The starting design is a 63-residue minibinder, a pair of helices set against the large ribosomal subunit protein uL6.

Target sequence: MSRVAKYPVKVPAGVDIKLDGETLTVKGSQGTLSMSVHKDVVIGQEDGQLTFTPSEAAKSWAMVGTTRALVQNLVTGVSEGFTKSLEIIGVGYRAQAKGQTLNLSLGFSHPVDYQLPEGVVAETPKNTVIVLKSADKQKLGQVAAEIRAFRPPEPYKGKGVRYADEQVRRKEAKKK

Starting binder sequence: DEELIDELEYSAVQMEILARQLIRILRRGGGDERSRRRLRSIVRRMRVIARMMRRLVEELRRQ

Structure prediction before any mutation:
Amino acid sequence: MSRVAKYPVKVPAGVDIKLDGETLTVKGSQGTLSMSVHKDVVIGQEDGQLTFTPSEAAKSWAMVGTTRALVQNLVTGVSEGFTKSLEIIGVGYRAQAKGQTLNLSLGFSHPVDYQLPEGVVAETPKNTVIVLKSADKQKLGQVAAEIRAFRPPEPYKGKGVRYADEQVRRKEAKKK
Amino acid sequence: DEELIDELEYSAVQMEILARQLIRILRRGGGDERSRRRLRSIVRRMRVIARMMRRLVEELRRQ
């Protein structure tokens, strides 16, 4: 307890912070995001930085680290944005982004039209690559997981939808 | 029977998509709490059924 704040979050220029009761709102060039602040954490605001300390009700520092990480994601998201890429493996499998609809051919009897939620943009630079972008890291991850879940990688040939950085366990070694 | 299996698989995917859309509507708010609780229960059941359908597809294709 001799140290009150561990690692403050720097607030870049162009990012506005509003702490209204237990709601933190972060606004930047990529959009506006909000979160509820856990009762065990007190967020302080000083010249260009946010600090995090346990509240009087807190039984430990556990929520401080979690809250700092979530706030860092909000700040990064509204200033820079987040990107997550998916790869599609399999003959005839493909994706095409058309506005807020992602059209997927994944070996079902019909193509799948997936409606992207507000705040998430999809691009298909190749018909086997999906690039998802959002200011909201949690929503981005959720959307990526939902798309992957339509046809997860199978264990033998890796056929399906995977994260670009995913290691797919296989019965036998292979490349590509 | 291959056509049936293929349609069952597609139907499972469509049910999961619909369940996800309903979850998004629930997150926006609106409506009374009793109706929202009932809809959450329906959505949970839809997702369970979709998983059961996909498992059945896997089982049928192994035969």
């Amino acid at each position: 307890m001799s140290r009150v704040a561990k690692y403050p979050v720097k607030v870049p220029a162009g990012v506005d912070i509003k702490l209204d009761g237990e709601t933190l709102t972060v606004k930047g060039s990529q959009g506006t995001l909000s979160m509820s602040v856990h009762k065990d954490v007190v967020i302080g605001q000083e010249d260009g930085q946010l600090t995090f300390t346990p509240s009087e009700a807190a039984k430990s520092w556990a929520m401080v680290g979690t809250t700092r990480a979530l706030v860092q994601n909000l700040v990064t998201g509204v200033s820079e944005g987040f990107t997550k890429s998916l790869e599609i493996i399999g003959v005839g499998y493909r994706a095409q982004a058309k506005g807020q609809t992602l059209n997927l051919s994944l070996g079902f009897s019909h193509p799948v039209d997936y409606q992207l939620p507000e705040g998430v943009v999809a691009e298909t630079p190749k018909n086997t690559v999906i690039v998802l972008k959002s200011a909201d890291k949690q929503k981005l991850g959720q959307v990526a997981a939902e798309i992957r879940a339509f046809r997860p990688p199978e264990p033998y040939k890796g056929k399906g939808v995977r994260y670009a950085d995913e290691q797919v366990r296989r019965k036998e070694a292979k490349k590509k | 029977d291959e056509e049936l299996i293929d349609e069952l698989e597609y139907s499972a995917v469509q049910m999961e998509i619909l369940a996800r859309q309903l979850i998004r509507i629930l997150r926006r708010g609106g409506g009374d709490e009793r109706s929202r609780r009932r809809l959450r229960s329906i959505v949970r059941r839809m997702r369970v059924i979709a998983r059961m359908m996909r498992r059945l597809v896997e089982e049928l294709r192994r035969q």

Everything said here about structures and binding comes from computation, and none of it has been measured. Residues mentioned with numbers above 100 belong to the target, and the rest to the binder.

Helix 1 makes most of the contact. Its Glu9, Tyr10, Val13 and Ile17 cover a largely hydrophobic patch formed by the target's Phe108, His110, Val112 and Phe150. Farther along, Arg20 and Arg24 pair with Glu146 on a target helix, and Arg27 reaches Gln142. Helix 2 contributes Arg54, which hydrogen-bonds to the target backbone and, like Arg61, lies near the positive Arg151. Each trial alters the incumbent, the best design so far, and is judged against it.

## Trial 1: Tyr10 and Arg24

On helix 1, Tyr10 goes to Met and Arg24 to Leu. The tyrosine rests against Phe108 and His110 and hydrogen-bonds to the backbone of Pro111. The arginine pairs with Glu146, lies against Pro117, and hydrogen-bonds to Tyr114 and the Gln115 backbone.

As modeled, the pair appears to impair binding, and the variant cannot be placed with confidence. Neither new side chain can reproduce those hydrogen bonds, though the blame cannot be divided between them.

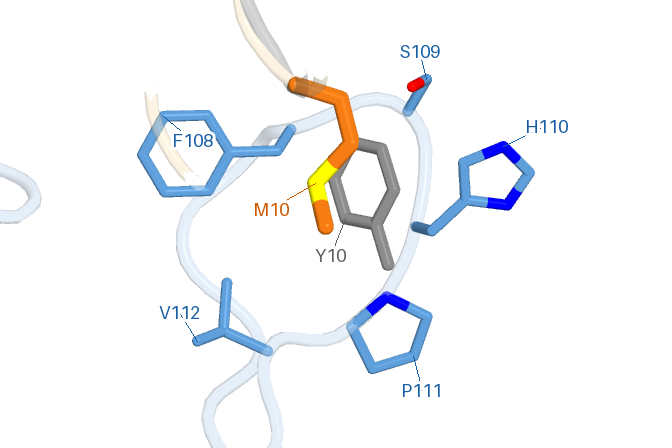
Tyr10 to Met, overlaid on the incumbent's pose near Phe108, His110 and Pro111, with the old side chain gray, the new one orange and target residues blue. These views use one predicted model apiece and draw its polar contacts as dashes; some don't hold up in repeat predictions, and the text doesn't count them.

## Trial 2: Met46

The swap is Met46 to Asn, at a helix 2 position with no steady contact with the target.

It is expected to leave the binder holding less tightly, and no reliable pose emerges. Interface contacts do not explain this. Asparagine is polar and a poor helix former, so it may unsettle the binder's own fold.

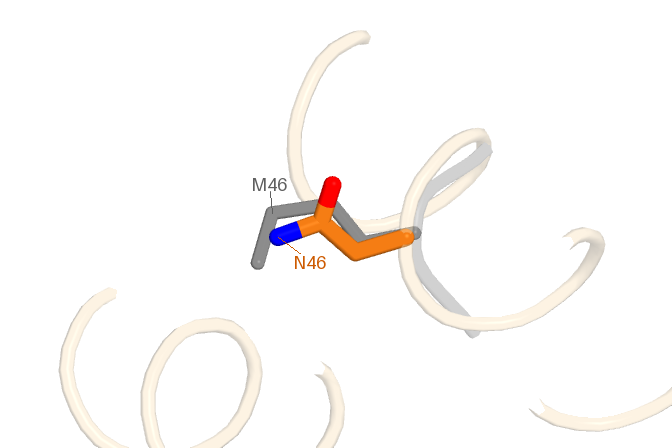
Met46 to Asn, overlaid on the incumbent's pose, with no target residue near enough to draw.

## Trial 3: Glu7 and Arg54

Glu7 to Lys on helix 1 comes with Arg54 to Lys on helix 2. The glutamate hydrogen-bonds to His110, and the arginine to the backbone of Ala149 and Phe150.

Against the incumbent, the predicted result is a poorer binder, with an uncertain placement. Lysine cannot accept a hydrogen bond as glutamate does, and it lacks arginine's broad, flat array of donors. Either difference could matter.

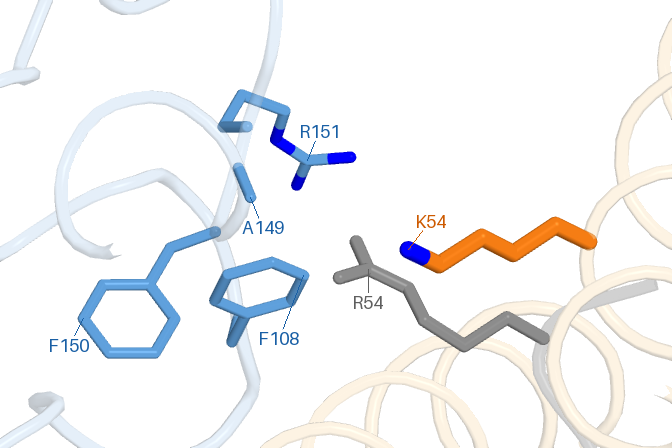
Arg54 to Lys beside the target's Ala149, Phe150 and Arg151.

## Trial 4: Tyr10 and Arg54

Here Tyr10 goes to Asp and Arg54 to Ile, replacing the ring against Phe108 and His110 and the hydrogen-bond donor to the Ala149 and Phe150 backbone.

With both swaps made, binding is expected to be poorer. The model settles on no convincing pose, perhaps because aspartate is too short and polar to cover Phe108, or because isoleucine has no side-chain hydrogen bond to offer.

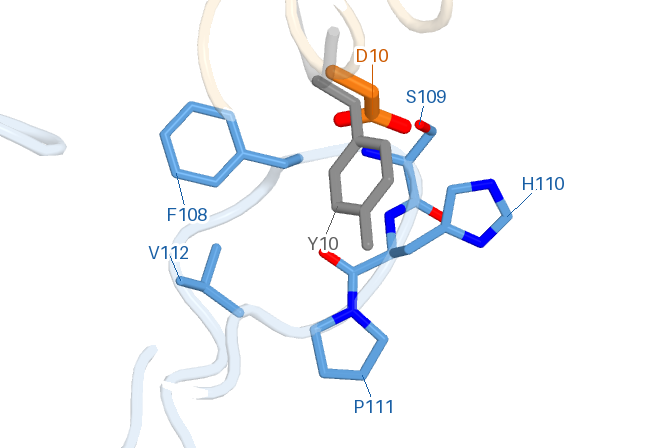
Tyr10 to Asp, overlaid on the incumbent's pose beside Phe108, His110 and Pro111.

## Trial 5: Arg20

Arg20 to Phe changes a helix 1 residue that lies along Glu146 and forms a salt bridge with it.

The variant is predicted to be strongly affinity-enhancing and becomes the incumbent. Phe20 keeps contact with Glu146 and also reaches Phe150, while Arg54 now leans on Phe150 and is no longer close to Arg151. The ring probably extends the hydrophobic cluster that Val13 and Ile17 form around Phe150. An exposed salt bridge can be worth less than such burial, especially with Arg24 still there to partner Glu146.

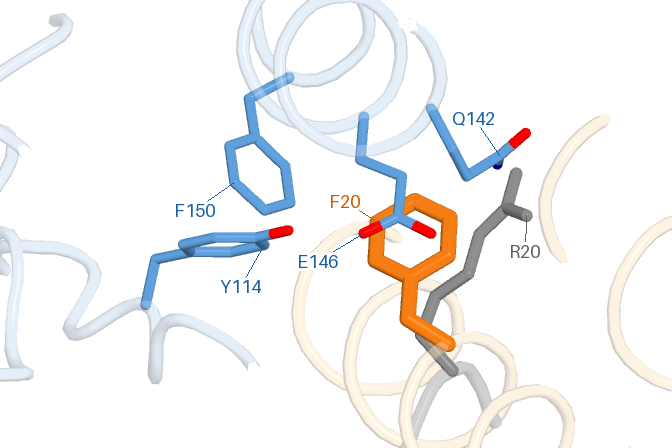
Arg20 to Phe near the target's Tyr114, Glu146 and Phe150.

## Trial 6: Arg54

With Phe20 in place, Arg54 goes to Phe. The arginine lies against Phe150 and hydrogen-bonds to its backbone.

This swap appears to impair binding in the model, so it is dropped. Phe54 only grazes Phe108, which in this setting seems too little return for the contacts given up at Phe150.

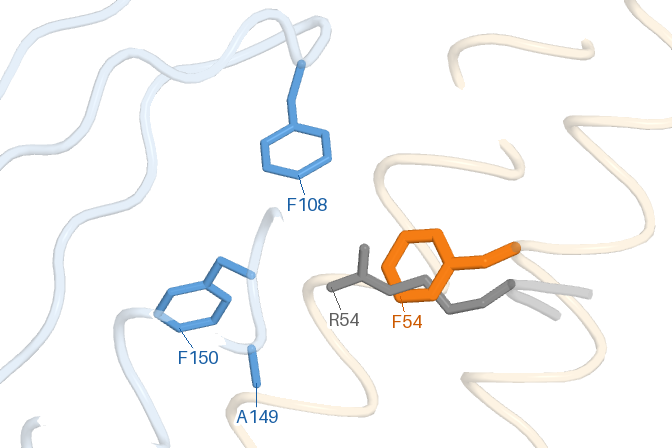
Arg54 to Phe beside the target's Phe108, Ala149 and Phe150.

## Trial 7: Glu9 and Arg54

Glu9 to Asp is paired with Arg54 to Leu. Glu9, on helix 1, rests on Phe108 and forms a salt bridge with Arg151, while Arg54 holds Phe150.

The binder is predicted to bind much less tightly, and its position becomes uncertain. Aspartate keeps the charge but is a methylene shorter, so it may not reach both partners. Leucine also forfeits the hydrogen bond to the Phe150 backbone, and the effects cannot be separated.

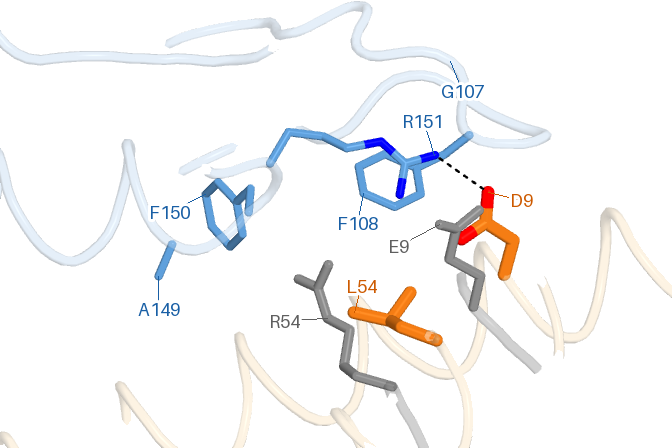
Glu9 to Asp and Arg54 to Leu around Phe108, Phe150 and Arg151.

## Trial 8: Tyr10 and Arg27

The swaps are Tyr10 to Lys and Arg27 to Gln. Tyr10 still meets Phe108, His110 and Pro111, whereas Arg27, far along helix 1, now only brushes Gln142.

The prediction is for a far poorer binder than the incumbent, with no dependable pose. Trading the ring for a flexible, charged chain is the likelier cause, since Tyr10 has more to lose, but neither swap is tested alone.

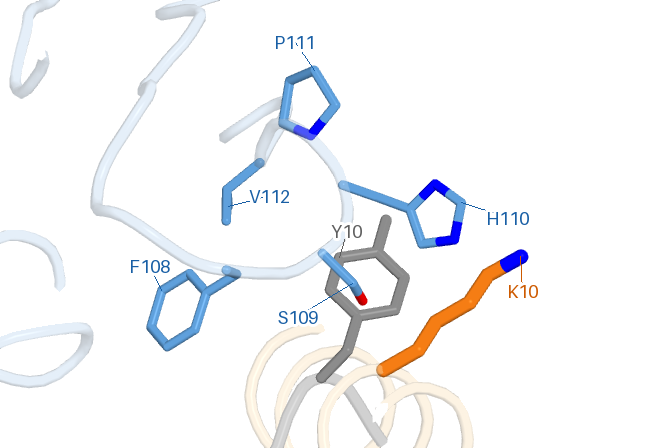
Tyr10 to Lys beside the target's Phe108, His110 and Pro111.

## Trial 9: Val13

Val13 to Arg alters the middle of the helix 1 face, where the valine nestles among Phe108, Val112 and Phe150.

If this swap is made, binding is expected to be much poorer, and the model cannot seat the binder reliably. A long, charged side chain is presumably both too large and too costly to strip of water in this greasy recess.

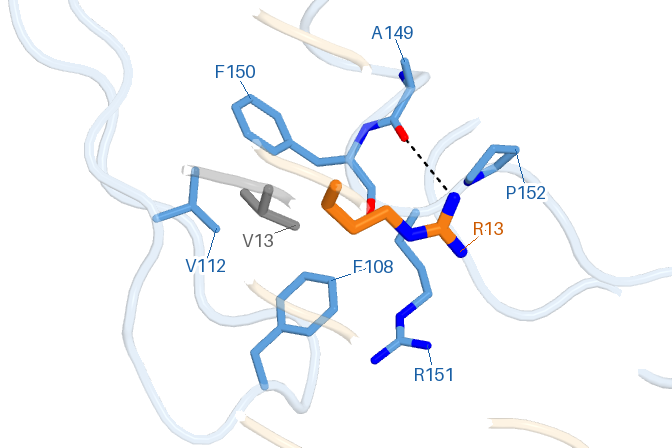
Val13 to Arg among the target's Phe108, Val112 and Phe150.

## Trial 10: Arg24

Arg24 goes to Lys, at the position that links Glu146 to Tyr114, the Gln115 backbone and Pro117.

This variant is predicted to be sharply affinity-lowering and has no trustworthy pose. Because the charge is preserved, the site seems to need the guanidinium group itself, which can donate hydrogen bonds in several directions and lie flat against a neighbor.

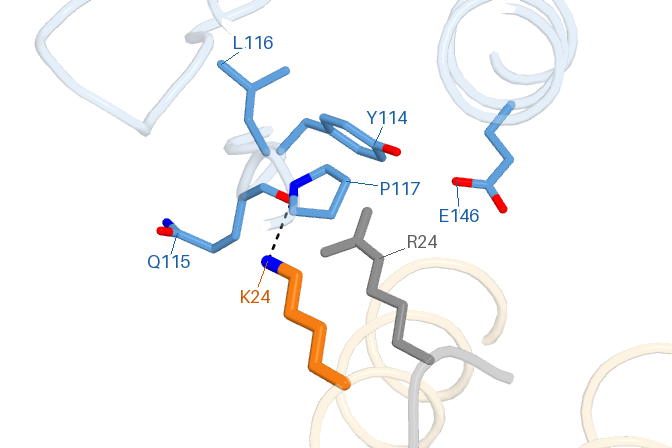
Arg24 to Lys beside Tyr114, Gln115, Pro117 and Glu146.

## Trial 11: Val13 and Arg24

Val13 to Thr and Arg24 to Glu change both the contact with Phe108, Val112 and Phe150 and the polar network around Glu146.

Together they appear to impair modeled binding severely, leaving the placement unresolved. Glutamate would face a like charge at Glu146, and threonine brings a hydroxyl into nonpolar surroundings. Since even lysine does badly at position 24, this trial says little about threonine itself.

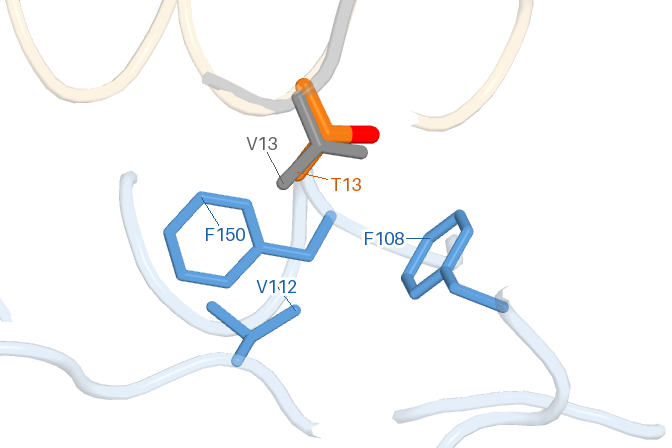
Val13 to Thr, overlaid on the incumbent's pose among Phe108, Val112 and Phe150.

## Trial 12: Tyr10

Tyr10 to Asn, made alone, replaces the ring that meets Phe108, His110 and the Pro111 backbone.

It is expected to leave the binder holding far less tightly. Asn10 makes only glancing contact with Ser109 and His110, and Glu9 loses its salt bridge. Arg54 touches Phe108 and comes near Arg151 again, Arg61 moves away from that charge, and Arg27 regains its hydrogen bond to Gln142. A small amide apparently cannot supply the tyrosine's reach and surface, and the adjustments elsewhere do not compensate.

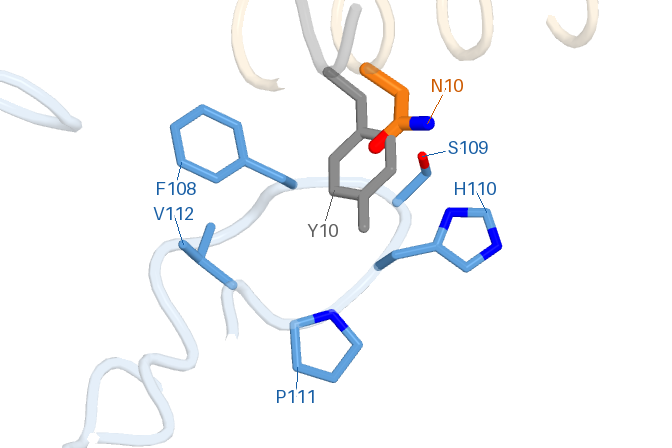
Tyr10 to Asn beside the target's Phe108, Ser109 and His110.

## Trial 13: Glu9

The swap is Glu9 to Tyr, at the residue that lies on Phe108 and pairs with Arg151.

Against the incumbent, this is predicted to be a much poorer binder. Tyr9 does contact Phe108 and Phe150, and it hydrogen-bonds to the Ala149 backbone. But the salt bridge is gone, Val13 loses Val112, Phe20 loses Phe150, and Arg54 loses its backbone hydrogen bond. The ring seems to win its own contacts at its neighbors' expense.

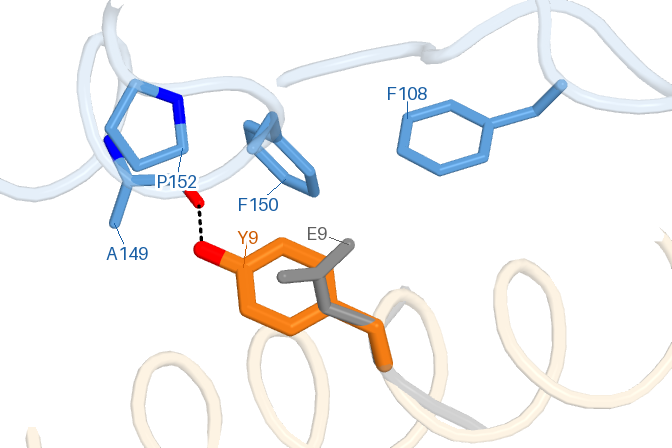
Glu9 to Tyr near Phe108, Ala149 and Phe150, with the old binder overlaid on the new pose.

## Trial 14: Tyr10 and Phe20

Tyr10 goes to Ile and Phe20 to Tyr. The first ring sits against Phe108 and His110, the second against Glu146 and Phe150.

With these swaps, binding is expected to be poorer. The pose shifts, putting Ile10 against Phe108 and Val112, Tyr20 against Gln142, and Asp6 against Phe108 and Ser109. Val13 comes away from Phe108 and Val112, and Arg24 loses its hydrogen bond to Tyr114. Either swap could drive the movement, which appears to trade central contacts for less useful ones.

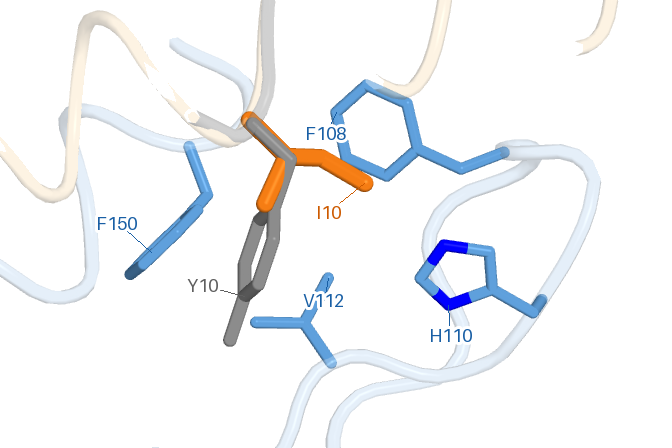
Tyr10 to Ile near Phe108, His110 and Val112, with the old binder overlaid on the new pose.

## Trial 15: Val13 and Arg54

Val13 to Tyr comes with Arg54 to Trp. The valine sits among Phe108, Val112 and Phe150, and the arginine holds Phe150 from helix 2.

The variant is predicted to be strongly affinity-lowering, and no clear pose is found. Crowding is a reasonable guess, particularly where valine already meets its neighbors, though either large ring could be responsible.

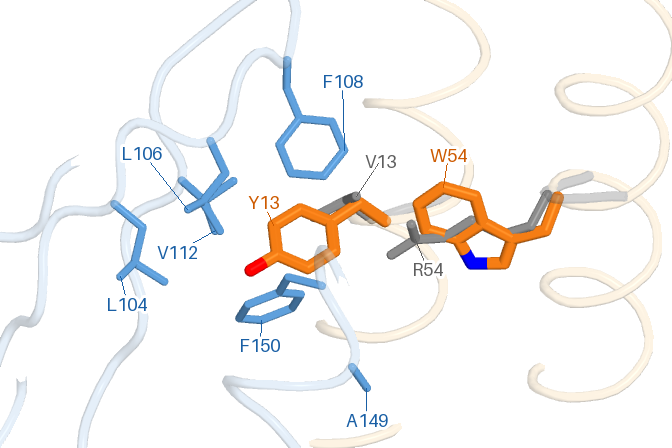
Val13 to Tyr and Arg54 to Trp, overlaid on the incumbent's pose around Phe108, Val112 and Phe150.

## Trial 16: Glu16 and Arg47

Glu16 goes to Leu and Arg47 to Tyr. Glu16, on helix 1, just skims Ala149 and Phe150, and Arg47, on helix 2, makes no lasting target contact.

As modeled, the pair appears to enhance binding, and both swaps join the incumbent. The contacts hardly explain why: Leu16 still only skims the same residues, Tyr47 has no steady partner, and Arg61 is no longer near Arg151. Leucine may suit the edge of the hydrophobic patch better than a carboxylate, but neither swap can claim the credit.

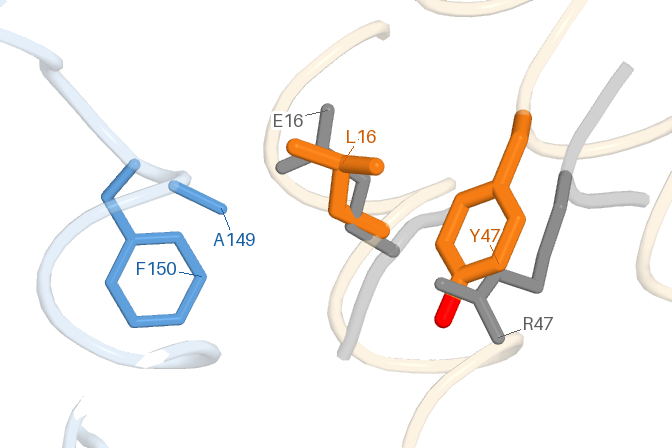
Glu16 to Leu and Arg47 to Tyr, with the target's Ala149 and Phe150.

## Trial 17: Ile23 and Arg54

Ile23 to Arg is combined with Arg54 to Phe. Ile23, on helix 1, scarcely reaches Gln142, while Arg54 hydrogen-bonds to the backbone of Ala149 and Phe150.

The binder is predicted to bind more tightly, and both swaps are carried forward. Arg23 lies along Gln142 and forms a salt bridge with Glu146, and Phe54 settles against Phe108. Leu16 now rests on Phe150, while Arg51 hydrogen-bonds to the Ala149 backbone and contacts Pro152, perhaps taking over Arg54's old role. Phe54 alone was unfavorable in trial 6, so either Arg23 outweighs its cost or the changed surroundings suit the ring better.

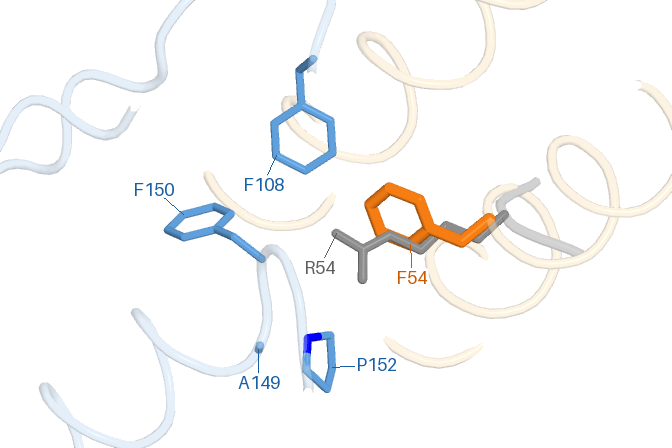
Arg54 to Phe beside the target's Phe108, Phe150 and Pro152.

## Trial 18: Tyr10 and Phe20

The swaps are Tyr10 to His and Phe20 to Lys. In this incumbent Tyr10 leans on His110, and Phe20 on Glu146 and Phe150.

The predicted result is a far poorer binder, which cannot be confidently positioned. Lys20 probably undoes the aromatic contact gained in trial 5, though the smaller, more polar ring at position 10 may contribute too.

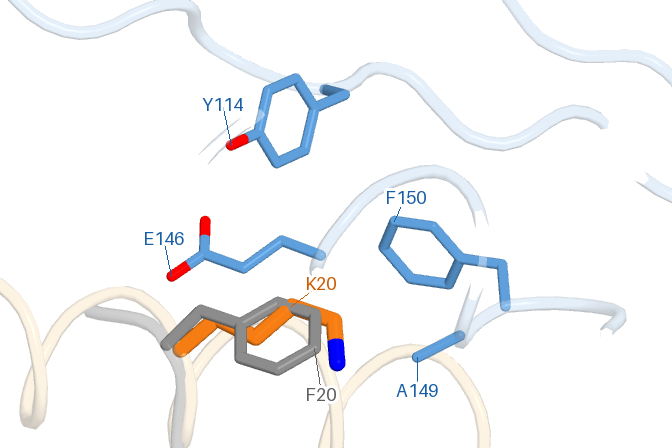
Phe20 to Lys near the target's Tyr114, Glu146 and Phe150.

## What this target wants

The best design is the one from trial 17, carrying Glu16 to Leu, Arg20 to Phe, Ile23 to Arg, Arg47 to Tyr and Arg54 to Phe. It is predicted to bind far better than the start, with a confidently modeled interface.

Final binder sequence: DEELIDELEYSAVQMLILAFQLRRILRRGGGDERSRRRLRSIVRRMYVIARMMFRLVEELRRQ

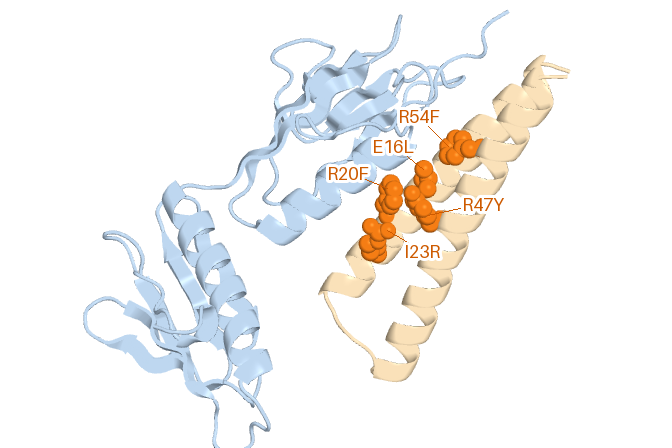
The final complex, with the target pale blue, the binder pale orange and the side chains that differ from the start as orange spheres.

The predictions favor a hydrophobic center on helix 1. A compact Val13 fits among the target's Phe108, Val112 and Phe150, while Leu16, Ile17 and Phe20 gather around Phe150. Of the gains, only Phe20 is established by a single swap.

On either side they favor specific partners: Glu9 for Arg151, Tyr10 against His110, and Arg24 for the network of Tyr114, Gln115 and Glu146, with Arg23 also pairing with Glu146. Helix 2 adds Arg51 at the Ala149 backbone and Phe54 against Phe108, although that ring is favored only in combination.

The predictions argue against charge or bulk at position 13, a large ring at 9, giving up tyrosine at 10, and even a conservative lysine at 24. They also favor keeping Met46, which has no steady target contact but may help hold the binder's helices in shape.